# Reshaping a nanobody against a peroxiredoxin

Our starting design was a 115-residue nanobody that sat with all three CDR loops against a patch of helices, loops and strand on a peroxiredoxin from Nitrospirota. Every structure and outcome here was computed, and none was measured.

Target: MPKPKFVIFAHNATYDKLHQVATLGMTAAAMGKEVIVVLLFWTIKKLADGRIDELDFPPEYAASADQVARLLKEKKVPKISEMFQDAKHVGSFRLIACSAGLEYMGVDGAAVEKNVDEVLGLPAILTLTADAETKLFI

Starting nanobody: QVQLQESGGGLVQPGGSLRLSCAASGSIFRIYPMGWYRQPPGKQREWVATIAKKGSTYYADSVKGRFAISRDNAKNTVYLQMNDLKPEDTAVYYCNAQRGPGDSWGQGTQVTVSS

In silico complex, binder last:
């Protein structure tokens, strides 16, 4: 039987959002799901810029940002990039970049392509994800 | 702009076969997934098939099992093998590096399926 698909469309690139993408994705992969993370817009930009591990937070939490960053360091919480790599070791986990995002975000497409499992356009993405058991937008 | 050249269209009888070719620039070909689209007479352009750089393929339901997309990385060329052609496959066929909405389109290649 094919593994149930667990799909995350990852649009927001602040650390807190990416942490949830990575945590949910890794947990789903460990539970035997086929995890597909689709990077869109800001996550593509952050990845292309080499900033995927940057500890940035939404402006409404600015007063707490320094404290949270220190606690993450003290607790030795893994980097986002490390969590993505770990997810691939525990189960089925793929990063897919939406090709439209490469155009709209004005990024180095080679940098994105080298750091994801595939670059796909929306027709292929929607076909691939159509039968997903779970679809999250983060 | 995107430098893509479609070829291989023609007139064919129902049940026949045709192979379309799309030559692309190397920089586009190495980064982007390549796809085929078609515009039947009097209708909107519709997606047909996609091939990713690493070779995975995706098809619209209307062509699944009859059409096969492939790529030759050495020649920066994508192919669409069309088998068991039907009159409803009559269309201008376009290739494109699937870069999203608002892409410009070339002239395409005409496929006509008629007895």

Numbering runs sequentially along each chain, with no antibody scheme. In CDR1, I31 touched target G109, Y32 lay against target S99, L102 and E103, and P33 met target S99, V119 and L120. Two salt bridges joined K53 of CDR2 to target E113 and R99 of CDR3 to target E103. Each new design came from the best so far, which we'll call the parent.

## 1. T50I and K53G

We began with T50I and K53G, and predicted affinity decreased. Isoleucine reached target P123 as well as A124, while glycine gave up the bridge to target E113. Binder W47 also slipped off target P123, and binder Y58 off target L128, so the larger residue may have disturbed its neighbours.

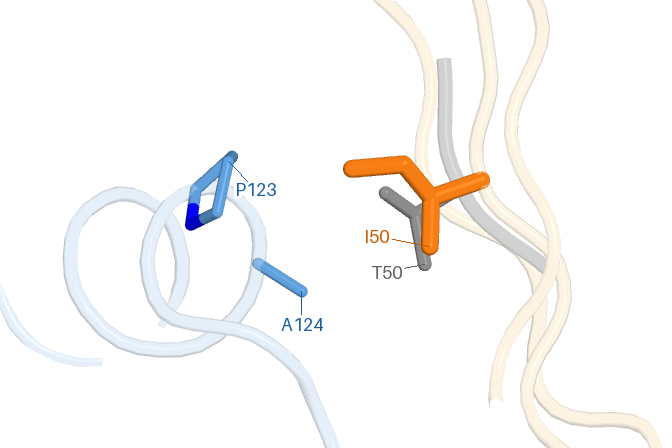
T50I beside target P123 and A124, with the old side chain gray, the new one orange and target residues blue. In every panel, a dashed line is a polar contact in that particular model; the text follows the consensus of the predictions, so the two can differ.

## 2. T50K and K53Q

At the same positions, T50K and K53Q brought a large predicted loss. The nanobody could no longer be placed reliably. Perhaps a long, charged lysine fitted poorly where threonine had met target A124, though the two mutations were not separated.

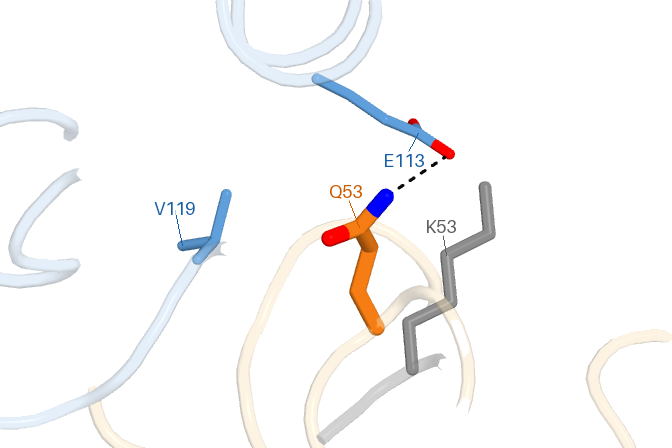
K53Q with target E113 and V119.

## 3. Y32K and S56D

With Y32K and S56D, the modelled interface deteriorated sharply. No dependable pose emerged, so we can only reason from the parent. Lysine removed the ring that had covered target S99, L102 and E103, and aspartate put a potentially repulsive charge where serine had hydrogen-bonded to target E118.

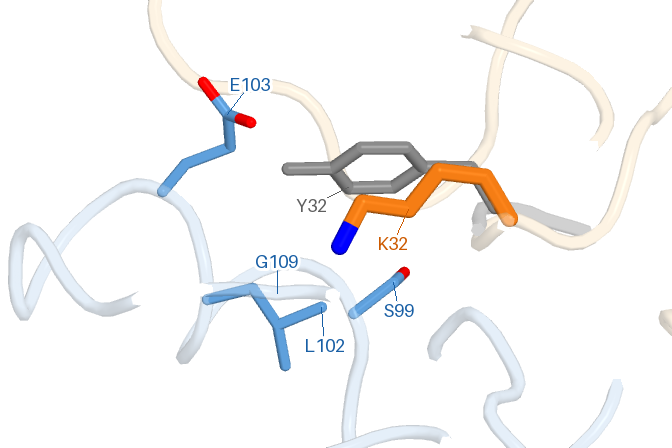
Y32K laid onto the parent's pose, with target S99, L102, E103 and G109.

## 4. Y32S and P101G

Next came Y32S and P101G, which were expected to hurt badly. They removed the tyrosine ring and the proline that had rested on target Y104, leaving the binding arrangement uncertain. Together with design 3, this hinted that binder position 32 needed its ring.

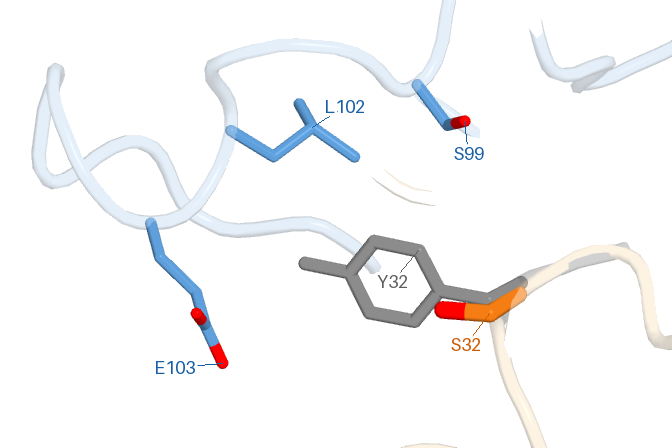
Y32S with target S99, L102 and E103.

## 5. I31R

For I31R alone, predicted affinity was lower. Isoleucine had rested against target G109, and with arginine the complex had no trustworthy pose. A long, charged side chain apparently suited this spot poorly in this parent.

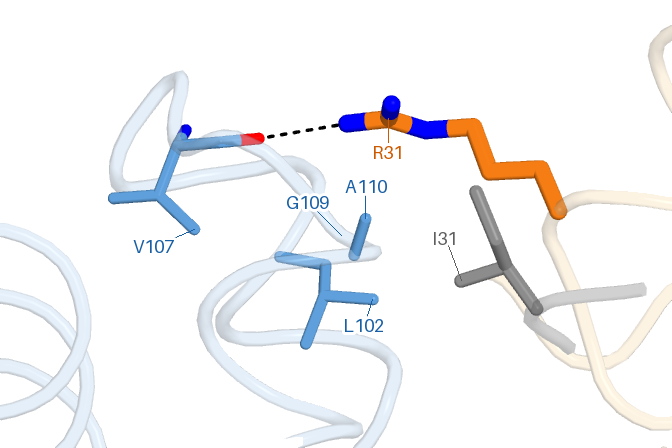
I31R with target L102, V107, G109 and A110.

## 6. R30E and Q98E

R30E and Q98E gave a predicted gain, and both were carried forward. Binder R30 had made no lasting contact, and E30 only grazed target E113. Binder position 98 kept its backbone hydrogen bond to target S99. These contacts don't explain the gain.

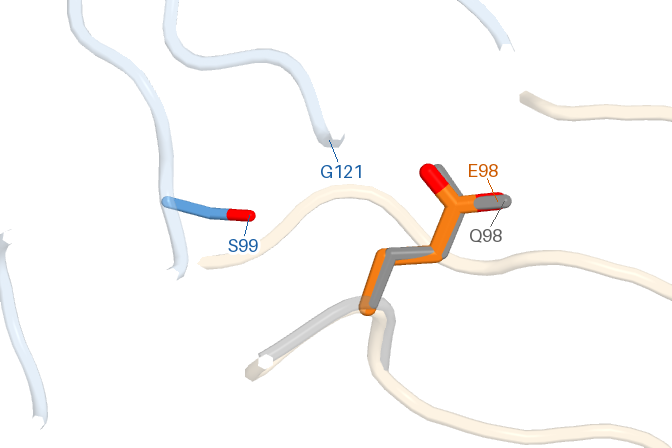
Q98E with target S99 and G121.

## 7. I31R and Y32F

Adding I31R and Y32F to that new parent lowered predicted affinity. Arginine left target G109 and merely brushed L102. Phenylalanine, lacking a hydroxyl, lost the hydrogen bond to target E103 and only skimmed S99 and L102. New contacts from binder W47 and E98 apparently did not offset the looser CDR1.

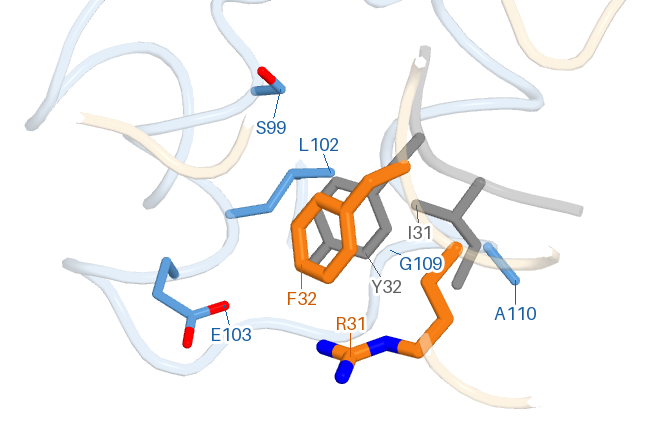
Y32F and I31R with target S99, L102, E103, G109 and A110.

## 8. T50G and K53D

With T50G and K53D the modelled interface improved, and this design became the parent. Glycine gave up touching target A124, which binder W47 now reached. Aspartate lost the salt bridge and sat near the like charge of target E113, but it nestled against E118 and V119 and hydrogen-bonded to the V119 backbone, including a main-chain pairing.

Why might that trade pay? Bonds to a strand edge can outweigh an exposed salt bridge, and glycine may have made room for the approach. Neither mutation can take the credit alone.

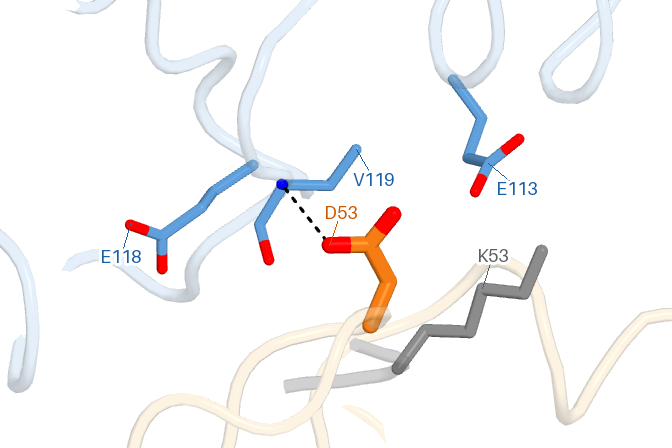
K53D with target E113, E118 and V119.

## 9. D53R and P101F

D53R with P101F produced a predicted loss. Arginine restored the bridge to target E113 but surrendered the backbone bonds to V119, suggesting that the strand mattered more than the charge pair. Phenylalanine spread from target Y104 onto E103, which lost its hydrogen bond to binder Y32.

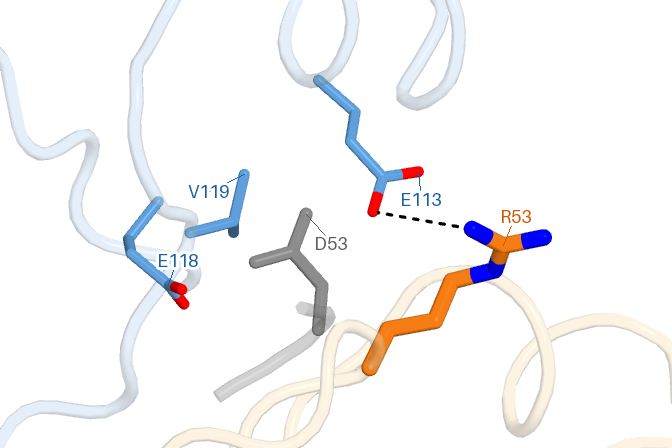
D53R with target E113, E118 and V119.

## 10. A52V and D53E

After A52V and D53E, predicted affinity was far lower, and the pose was unresolved. In the parent, both binder residues had lain against the target strand around E118. Each mutation added only a little bulk, so the fit there was probably tight.

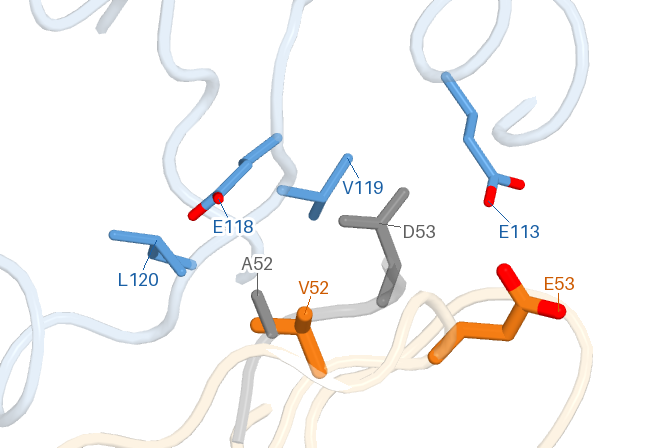
D53E and A52V with target E113, E118, V119 and L120.

## 11. E98Q and P101F

The pair E98Q and P101F was expected to hurt. Glutamine kept the contacts with target S99 and G121 and added P123. Phenylalanine again reached target E103, and again binder Y32 lost its hydrogen bond there, while binder K54 lost a salt bridge to target E113. The repetition suggested crowding by the new ring, without isolating it.

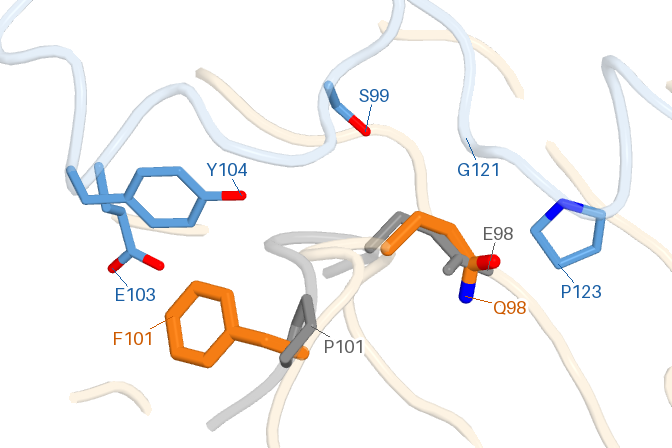
E98Q and P101F with target S99, E103, Y104, G121 and P123.

## 12. I31M and G100R

The modelled interface deteriorated with I31M and G100R. Methionine stayed on target G109 but exchanged E113 for A110. Arginine pressed against target E103 and Y104, where glycine had made little contact, and may have displaced binder Y32, which came away from E103. Binder K54 also lost its salt bridge.

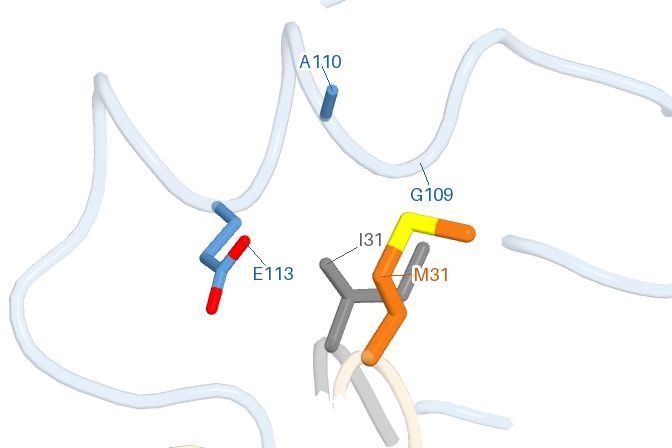
I31M with target G109, A110 and E113.

## 13. I31R and Y32F

I31R and Y32F returned, now on design 8, and predicted affinity increased. Both were kept. Arginine replaced isoleucine's packing on target G109 and E113 with a salt bridge to E113, as binder K54 lost its own. Phenylalanine retained only target S99, and binder P101 eased off target Y104.

Remember that this same pair was a predicted loss in design 7. The parents differed only by T50G and K53D, so removing binder K53 plausibly freed target E113 for arginine.

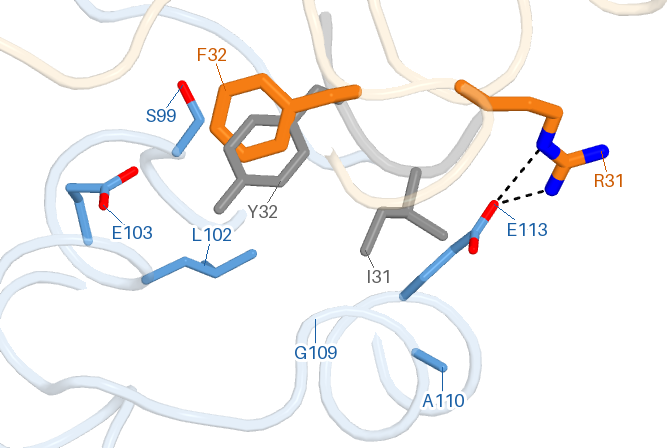
Y32F and I31R with target S99, L102, E103, G109 and E113.

## 14. P33A and D53R

P33A and D53R caused a steep drop in predicted affinity, with no convincing pose. The mutations removed both the proline ring seated on target S99, V119 and L120 and the aspartate bonded to V119. Two holds on the same strand were probably weakened at once.

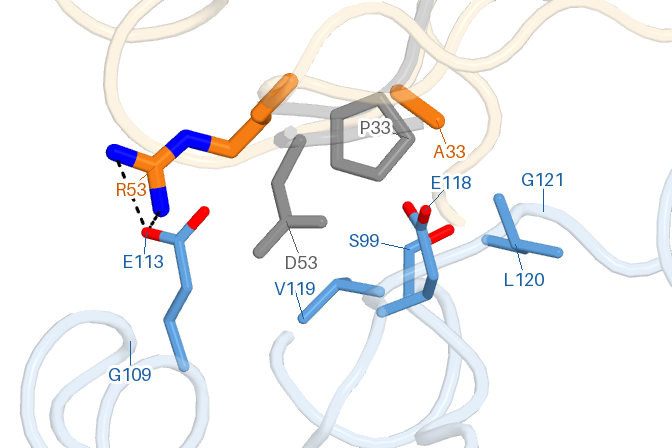
D53R and P33A with target S99, E113, E118, V119 and L120.

## 15. P33F and G100I

For P33F and G100I, the predicted loss was also large, and the nanobody's placement was uncertain. Phenylalanine may have overfilled proline's seat. Alternatively, isoleucine may have strained CDR3, where glycine had only brushed target A100 and Y104.

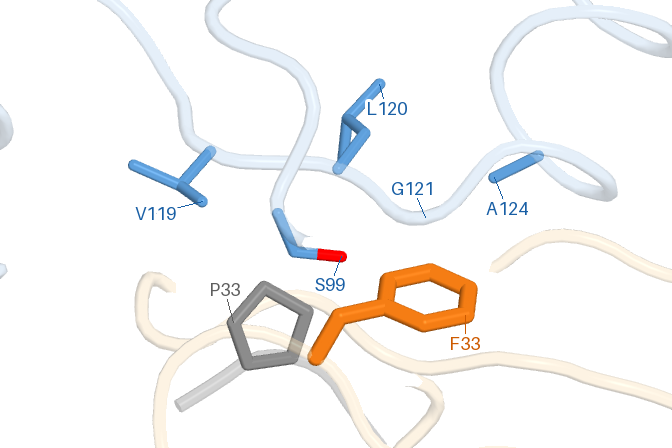
P33F with target S99, V119, L120, G121 and A124.

## 16. P101G

P101G on its own was expected to help, and it was retained. Proline had been only lightly touching target Y104, and glycine made no persistent contact. However, binder R99 gained a main-chain hydrogen bond with the target's own G101, and binder E98 reached target P123. A more flexible CDR3 presumably settled closer.

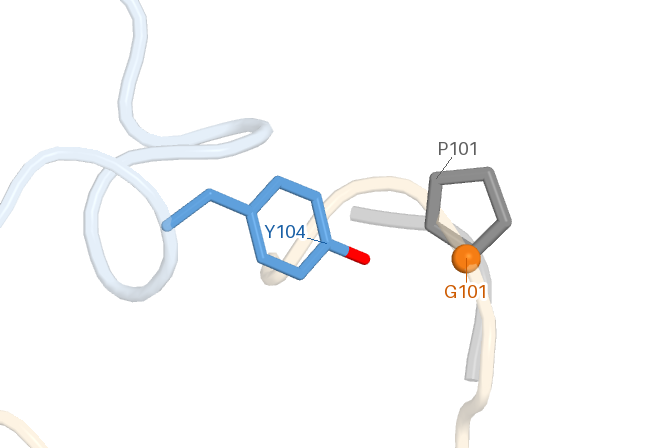
P101G with target Y104.

## The resulting nanobody

Design 16 was the overall best, carrying R30E, I31R, Y32F, T50G, K53D, Q98E and P101G. Its interface was modelled with confidence and represented a large predicted gain over the start.

Final nanobody: QVQLQESGGGLVQPGGSLRLSCAASGSIFERFPMGWYRQPPGKQREWVAGIADKGSTYYADSVKGRFAISRDNAKNTVYLQMNDLKPEDTAVYYCNAERGGGDSWGQGTQVTVSS

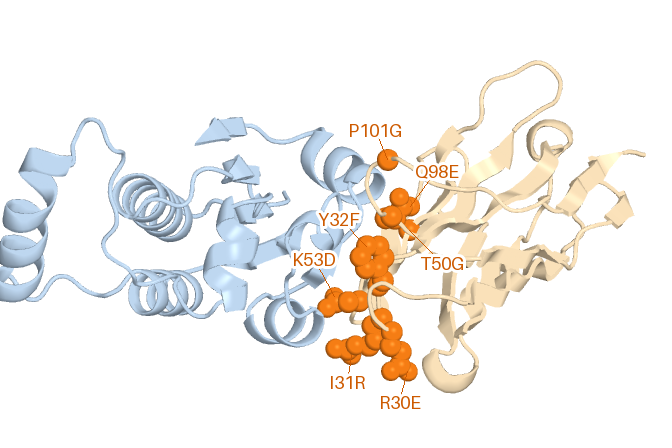
The whole final complex, with the target pale blue, the binder pale orange and side chains that differ from the start as orange spheres.

## What this target wants

So what should we take away? The predictions favored a binder that hydrogen-bonded to the target's backbone: D53 to target V119, K54 to target E113 and V116, E98 to target S99, and R99 to target G101. Small binder residues accompanied that fit, namely glycine at 50 and 101, alanine at 52 and aspartate at 53.

For packing, they favored an aromatic ring at binder position 32 and proline at 33. Binder F29, W47 and Y58, never varied, covered the neighbouring helices. Arginines at binder positions 31 and 99 paired with target E113 and E103, although R31 was favored only alongside F32 and after CDR2 had changed.

The predictions argued against extra bulk at binder positions 50, 52, 53, 100 and 101, against replacing P33, and against losing the ring at 32. Those warnings came from paired mutations, so each is tentative, and a mutation that is predicted to hurt in one parent may deserve another try once its neighbours have changed.